The target is a bacterial secondary thiamine-phosphate synthase enzyme, possibly one domain of it: MQTLRVTTERHEEMVDITSEVRRAVRDNDWRDGALLVYCPHTTAAITVNEGADPDVQRDILTTLRRLVPLEGDYRHSEGNSDAHVKSSLTGCGQLVVVADGEVKLGTWQHVYFCEFDGPRSRNVWLQFLPGGA

The starting binder is a nanobody: QVQLVESGGRLVQTGGSLRLSCAASGDTSGDFSMGWFRQAPGKEREFVAAIDWVIDGTYYADSVAGRFTISRDNAKNTVALQMNSLKPEDTAIYYCAAKRYGSEHGSQRYWGQGTQVTVSS

In silico complex, binder last:
Amino acid sequence: MQTLRVTTERHEEMVDITSEVRRAVRDNDWRDGALLVYCPHTTAAITVNEGADPDVQRDILTTLRRLVPLEGDYRHSEGNSDAHVKSSLTGCGQLVVVADGEVKLGTWQHVYFCEFDGPRSRNVWLQFLPGGA
Amino acid sequence: QVQLVESGGRLVQTGGSLRLSCAASGDTSGDFSMGWFRQAPGKEREFVAAIDWVIDGTYYADSVAGRFTISRDNAKNTVALQMNSLKPEDTAIYYCAAKRYGSEHGSQRYWGQGTQVTVSS
Repeated sequence: MQTLRVTTERHEEMVDITSEVRRAVRDNDWRDGALLVYCPHTTAAITVNEGADPDVQRDILTTLRRLVPLEGDYRHSEGNSDAHVKSSLTGCGQLVVVADGEVKLGTWQHVYFCEFDGPRSRNVWLQFLPGGA
Repeated sequence: QVQLVESGGRLVQTGGSLRLSCAASGDTSGDFSMGWFRQAPGKEREFVAAIDWVIDGTYYADSVAGRFTISRDNAKNTVALQMNSLKPEDTAIYYCAAKRYGSEHGSQRYWGQGTQVTVSS
């Protein structure tokens, strides 16, 4: 398992970590299998989505803010219930295909760390699951 | 620190209208949201309305949706709550609330002193 550090700079943002994931695959010589990209935080998440048009990330974040308001009839004493809900809706982890020592993504796909309660210093766990014989 | 001052609470008749105002002062830099909560005698404080300054989104409790409107004036760091079609059930102390988003120690929430709204039959 390798740990990536992600520094987020805004309350909510999507950070493209594709290059860091590719570098980890190369540096560890992970050749064939699946890579679990895991967010160990309850107020952040991992998703795979389009990287070519920054309006996609903007639309995702603004839509999530509308669906899960920052304020509401929440009972959590820390007042960040919206971030917890967004984390659960988006998901804490993604499996990424690794073949021939390369991360296999569709033409438009990037791996994003989704911050819902920043700015923060965050971790991403990369756990390689080797493929069968 | 952020300080919040509410105004506009008073006695009104059922079916009447009332406008509350809240001014924020102090350190209002950064990501910030403002809203209204209320507390009736013998009940827990409940959410009423909020405005998200980042997306200009407005949010309302089901009990007030369609009757109350929240708005803001960015130049004055002020939010207002227009309350129409008031019911006796709207009788409460109304609190202005703000939240500033910050470090990994979480966000900071601020409360005003409250303004009394009484809706008579």

Residues are numbered sequentially along each chain, without an antibody scheme. The nanobody's CDR2 lies against a target helix bearing Thr62, Arg65 and Arg66. Its framework and CDR3 meet the following target loop, from Pro69 to Gly79, and CDR3 also reaches target His11. Nothing here is measured in a lab: the structures are predicted, and each outcome is judged from the computed interface. All changes are in the nanobody, and the starting design is the first lead.

## Variant 1

With aspartate in place of Ile55 (CDR2) and valine in place of Tyr101 (CDR3), the modelled interface deteriorates. No reliable pose emerges. Ile55 rests on target Thr62 and Arg65, and Tyr101 on target His11 and Leu70, so lost nonpolar surface at either position could be responsible.

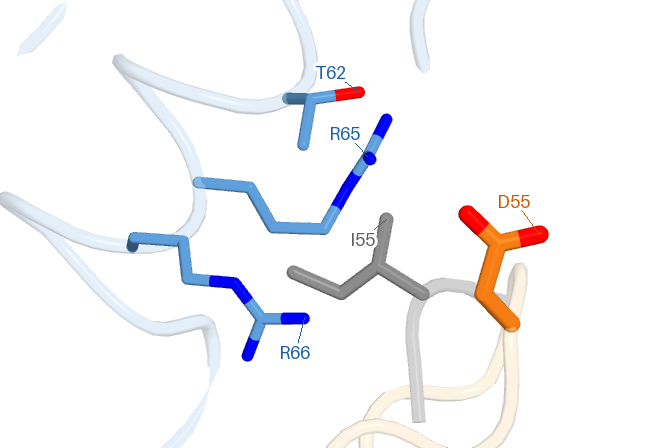
Aspartate in place of Ile55 beside target Thr62, Arg65 and Arg66, with the old side chain gray, the new one orange and target residues blue. Throughout, dashed lines are the polar contacts of just the one model drawn; the text counts only contacts that most of the models share.

## Variant 2

Tyrosine in place of Asp31, glutamine in place of Ser33 and phenylalanine in place of Gly102 make binding less likely, by the model. The originals only graze target His11, Glu71 and Gly118–Pro119, respectively. Larger side chains may crowd these edges, but the placement is too uncertain to tell.

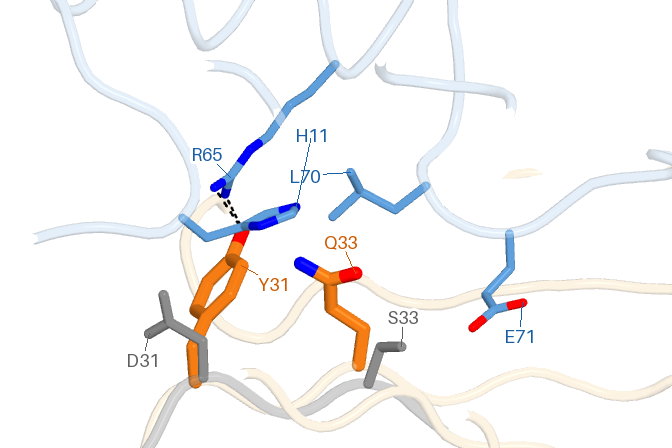
Tyrosine in place of Asp31 and glutamine in place of Ser33, with target His11, Arg65, Leu70 and Glu71.

## Variant 3

Methionine in place of Arg109, in CDR3, worsens the modelled interface. Arginine forms a salt bridge with target Glu71, which uncharged methionine cannot do, and the pose becomes unreliable. This lone change suggests that the charge pair matters.

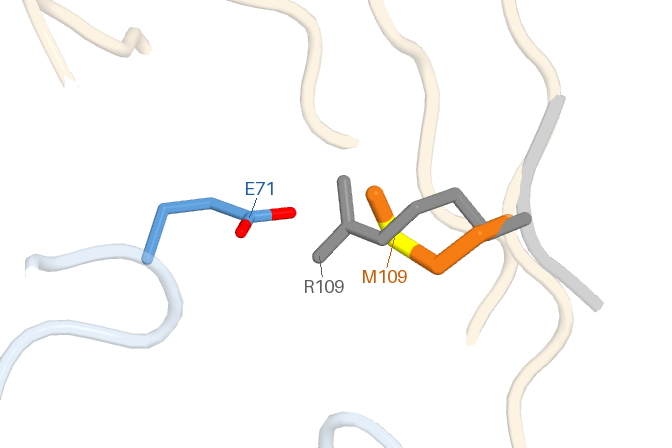
Methionine in place of Arg109 near target Glu71, overlaid on the earlier design's pose.

## Variant 4

With phenylalanine in place of Val54, in CDR2, the nanobody is less likely to bind, by the model. Valine sits against target Arg65. The ring brings more nonpolar surface but yields no dependable pose, so bulk alone is apparently insufficient here.

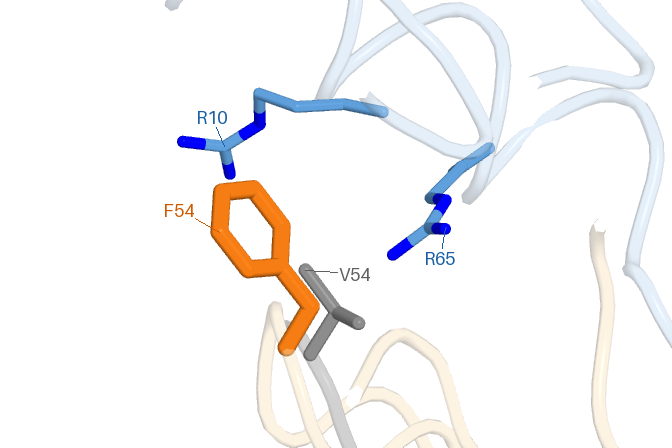
Phenylalanine in place of Val54, with target Arg10 and Arg65.

## Variant 5

Valine goes in place of Phe32 (CDR1) and tryptophan in place of Val54, and the modelled interface improves greatly. Phe32 has no lasting contact, whereas valine settles against target His11 and Leu70. Tryptophan keeps the contact with target Arg65 and extends to Leu61 and Thr62, its broad indole plausibly suiting the helix surface.

Elsewhere, nanobody Phe37 meets target Glu71 and nanobody Ser107 hydrogen-bonds to target Asp117, while nanobody Tyr101 leaves target Leu70. Neither change can be credited alone. Both carry forward in the current lead.

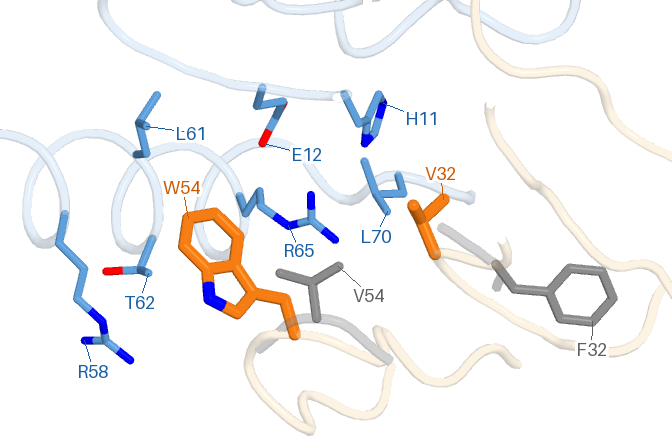
Tryptophan in place of Val54 and valine in place of Phe32, with target His11, Leu61, Thr62, Arg65 and Leu70.

## Variant 6

Threonine in place of Lys99, leucine in place of Gly102 and valine in place of Gly106, all in CDR3, make binding far less likely, by the model. No trustworthy pose remains. Lys99 hydrogen-bonds to the backbone of target Leu70 and Gly79 and pairs with target Asp82, a job for which threonine is probably too short and lacks the charge. Replacing glycines that skim the target may also cost room or flexibility.

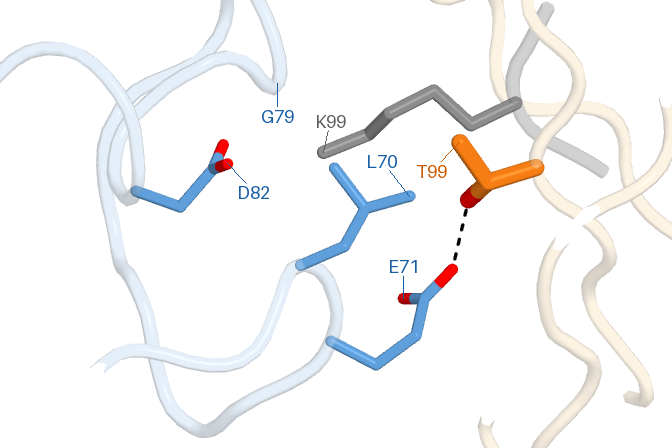
Threonine in place of Lys99, with target Leu70, Glu71, Gly79 and Asp82.

## Variant 7

Given valine in place of Ala50, arginine in place of Tyr59 and phenylalanine in place of His105, the modelled interface deteriorates sharply. Ala50 lies against target Glu71 and Tyr59 against target Pro69, while His105 brushes target Pro119. Crowding is possible, as is repulsion from the target's helix arginines, but the uncertain pose cannot distinguish them.

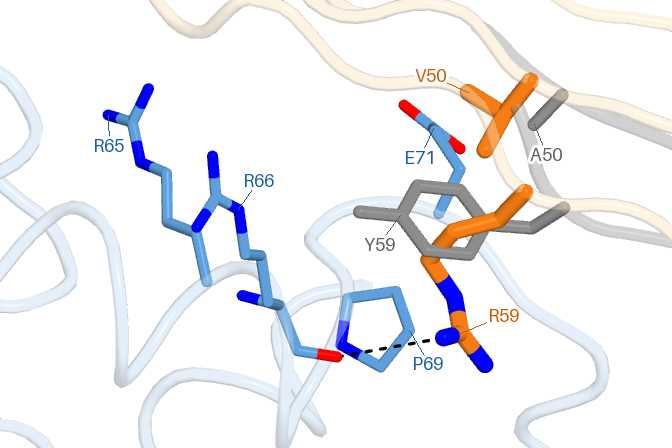
Arginine in place of Tyr59 and valine in place of Ala50, with target Arg65, Arg66, Pro69 and Glu71.

## Variant 8

Threonine in place of Asp52, leucine in place of Tyr101 and asparagine in place of Gly106 leave the nanobody much less likely to bind, by the model. It has no settled placement. Removing Asp52's salt bridge to target Arg65 is one plausible cause. Tyr101's fit against target His11 and Pro119 and Gly106's light contact with target Asp117–Arg120 may also suffer.

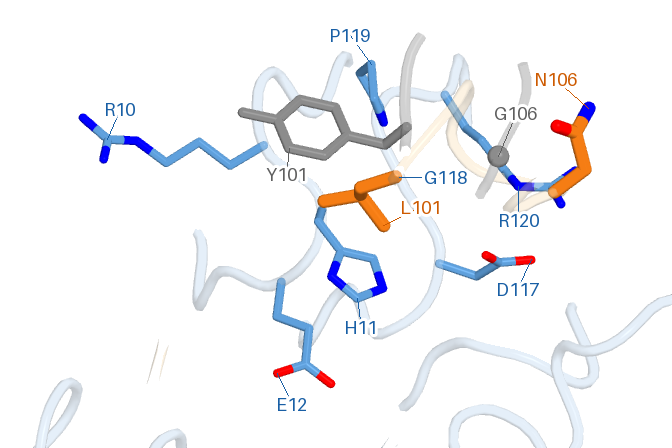
Leucine in place of Tyr101 and asparagine in place of Gly106, overlaid on the earlier pose, with target His11 and Asp117–Arg120.

## Variant 9

With tyrosine in place of Trp54 and tyrosine in place of Gly106, the modelled interface deteriorates markedly. Tyr54 retains target Arg65 but loses Leu61 and Thr62. Tyr106 leans on target Arg120, where glycine skimmed the whole stretch from Asp117. Reduced helix coverage may explain the loss, though position 106 could share the blame.

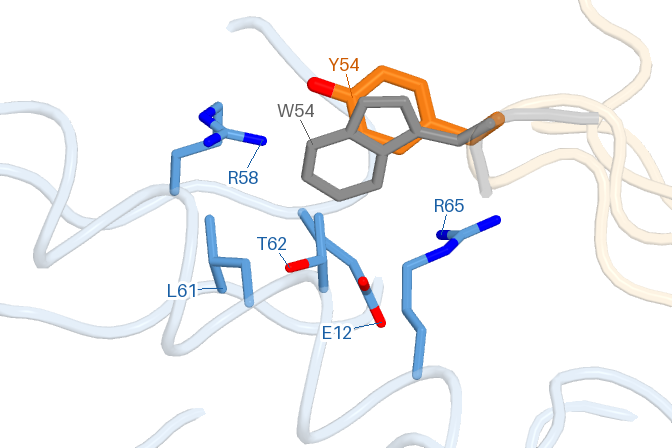
Tyrosine in place of Trp54, with target Leu61, Thr62 and Arg65.

## Variant 10

Arginine in place of Lys99, tryptophan in place of Tyr101 and lysine in place of Arg109 leave the modelled interface about as good as before. Arg99 preserves lysine's bonds and adds target Asn80 and a salt bridge to Asp117. Trp101 adds target Arg10, and Lys109 still pairs with target Glu71.

Nanobody His105 gains a backbone hydrogen bond to target Arg120, while nanobody Phe37 loses target Glu71. Swaps that conserve charge seem tolerated, but the extra contacts bring no net benefit. The current lead stays.

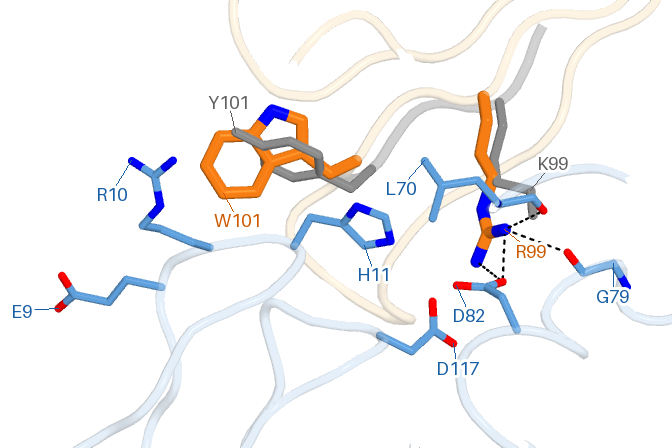
Arginine in place of Lys99 and tryptophan in place of Tyr101, with target Arg10, His11, Leu70, Gly79, Asp82 and Asp117.

## Variant 11

Glycine in place of Glu104, in CDR3, makes binding more likely, by the model. Glutamate only grazes target Pro119, and glycine grazes Pro119 and Arg120, so contacts hardly explain the gain. A freer backbone may help the loop settle. This becomes the current lead.

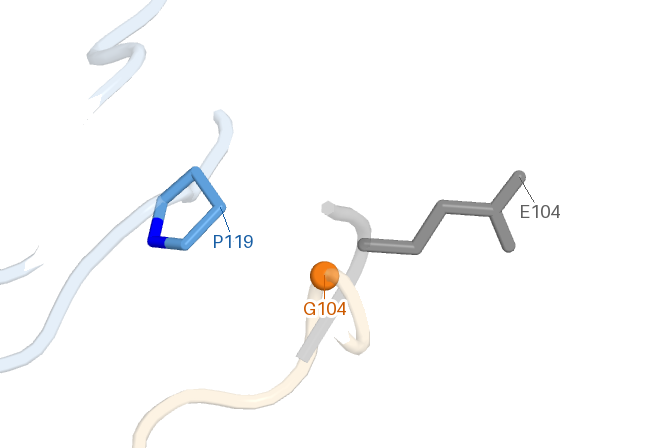
Glycine in place of Glu104 beside target Pro119.

## Variant 12

Aspartate in place of Gly57 (CDR2) and methionine in place of Arg109 cause a steep deterioration of the modelled interface. Gly57 has no consistent target contact, but Arg109's salt bridge to target Glu71 is again removed, and the pose is unreliable. This agrees with variant 3 and leaves the aspartate's effect unknown.

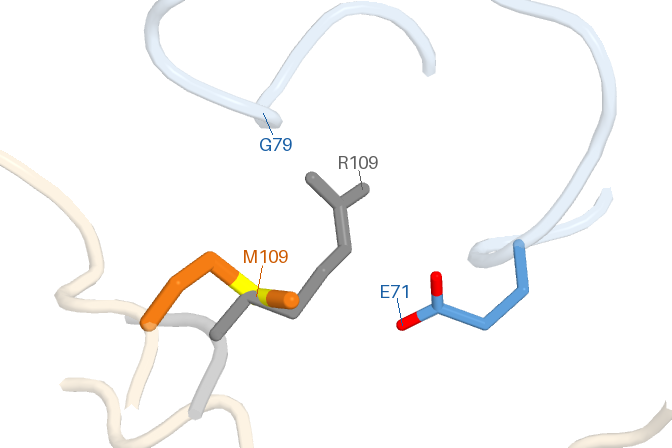
Methionine in place of Arg109, with target Glu71 and Gly79.

## Variant 13

With isoleucine in place of Tyr101, proline in place of Ser103 and arginine in place of Gln108, the modelled interface improves. Isoleucine keeps tyrosine's contacts with target His11 and Pro119, so a ring seems unnecessary. Proline newly brushes target Pro119 and may stiffen CDR3. Position 108 has no stable contact before or after.

Nanobody Asp52 and Lys99 gain packing against target Arg65 and Glu71, respectively. The changes cannot be separated, and all three enter the current lead.

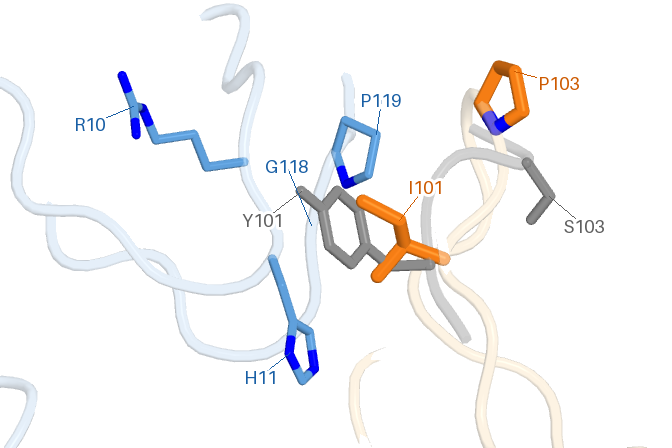
Isoleucine in place of Tyr101 and proline in place of Ser103, with target Arg10, His11, Gly118 and Pro119.

## Variant 14

Leucine in place of Ile55, aspartate in place of Gly57 and methionine in place of Arg109 make binding far less likely, by the model. No convincing pose appears. Beyond removing the salt bridge to target Glu71, this variant reshapes a side chain that spans target Thr62, Arg65 and Arg66.

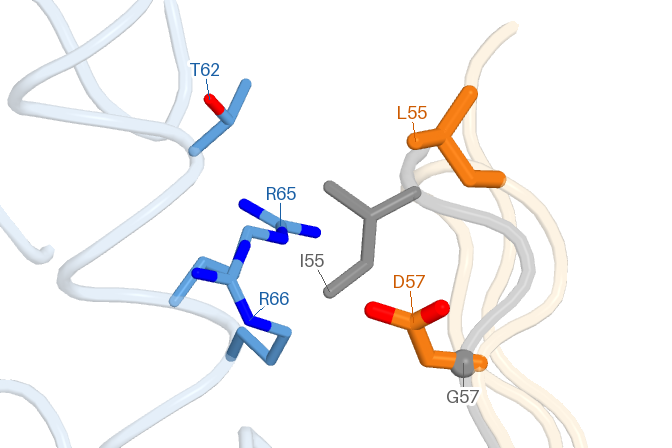
Leucine in place of Ile55 and aspartate in place of Gly57, overlaid on the earlier pose, with target Thr62, Arg65 and Arg66.

## Variant 15

The modelled interface, with leucine in place of both Ile55 and His105, deteriorates badly. Leu55 keeps target Arg65 but loses Thr62 and Arg66. Position 105 goes from grazing the target to a backbone hydrogen bond with its Arg120.

Nanobody Ser33 and Trp54 gain target Glu71 and His11, respectively, while nanobody Val32, Phe37 and Asp52 lose packing on target His11, Glu71 and Arg65. The binder appears to shift.

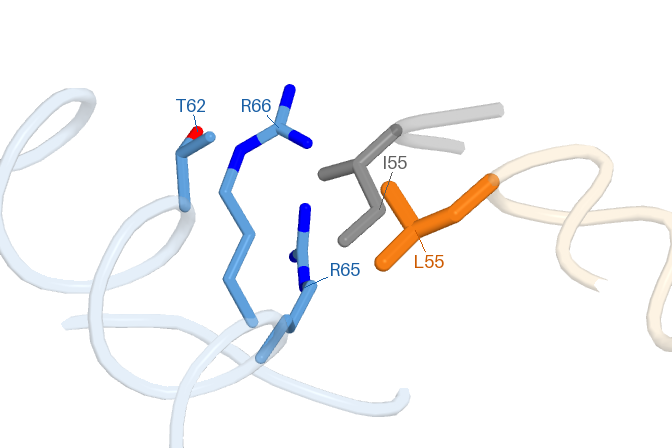
Leucine in place of Ile55, with target Thr62, Arg65 and Arg66.

## Variant 16

With aspartate in place of Gly57, leucine in place of His105 and methionine in place of Arg109, the nanobody is much less likely to bind, by the model. Its placement is uncertain. His105 only skims target Pro119 and Arg120, so the missing charge opposite target Glu71 is the likelier cause.

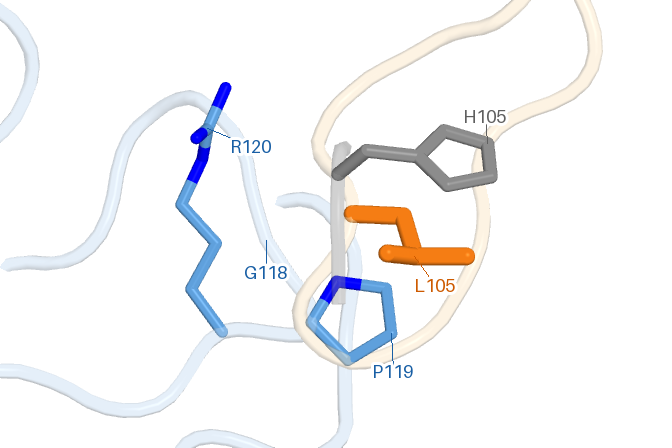
Leucine in place of His105, overlaid on the earlier pose, with target Gly118, Pro119 and Arg120.

## Variant 17

Leucine in place of Ile55, on its own, makes the modelled interface deteriorate severely. Leucine retains target Arg65 and Arg66 but loses Thr62. Nanobody Ser33 and Trp54 gain the same partners as in variant 15, while nanobody Val32 loses target His11, and framework Phe37 and Phe47 lose target Glu71. Since the two side chains are isomers, isoleucine's branch near the backbone probably matters for seating the binder.

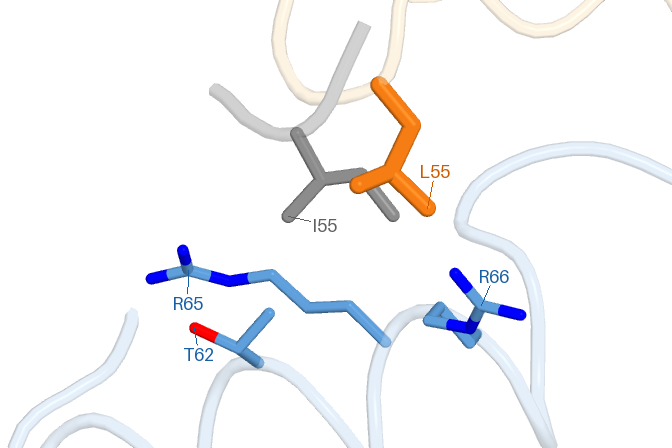
Leucine in place of Ile55 as the sole change, with target Thr62, Arg65 and Arg66.

## What the target wants

The best design overall is variant 13: QVQLVESGGRLVQTGGSLRLSCAASGDTSGDVSMGWFRQAPGKEREFVAAIDWWIDGTYYADSVAGRFTISRDNAKNTVALQMNSLKPEDTAIYYCAAKRIGPGHGSRRYWGQGTQVTVSS

It carries Val32, Trp54, Ile101, Pro103, Gly104 and Arg108. By the model it is far more likely to bind than the start, although its interface is predicted with only moderate confidence.

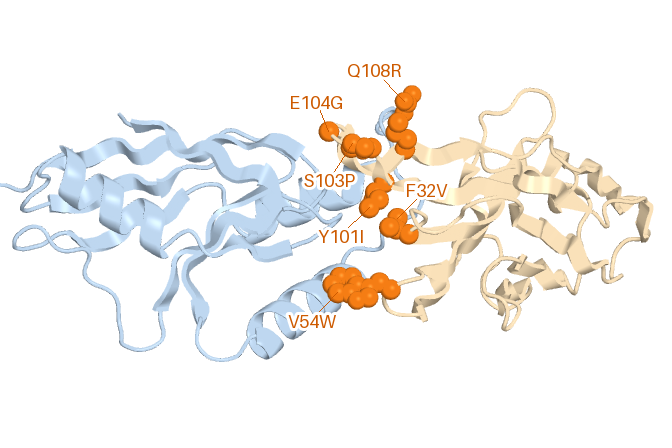
The whole final complex, with the target pale blue, the binder pale orange and side chains that differ from the start as orange spheres.

Against the target helix, the predictions favor the nanobody's broad Trp54 and branched Ile55, with acidic Asp52 opposite target Arg65. They favor positive charge at nanobody positions 99 and 109, facing target Glu71 and Asp82, where framework Phe37 and Phe47 also flank Glu71. Nonpolar Val32 and Ile101 cover target His11, and nanobody Tyr59 rests on target Pro69. Nanobody Gly104 and Ser107 hydrogen-bond to the target's Pro119 backbone and Asp117, respectively.

The clearest things to avoid, each tested alone, are methionine at 109, leucine at 55 and, in the starting design, phenylalanine at 54. The predictions also disfavor variants that enlarge Gly102 or Gly106 or remove the charge at 52 or 99, though those changes never come singly.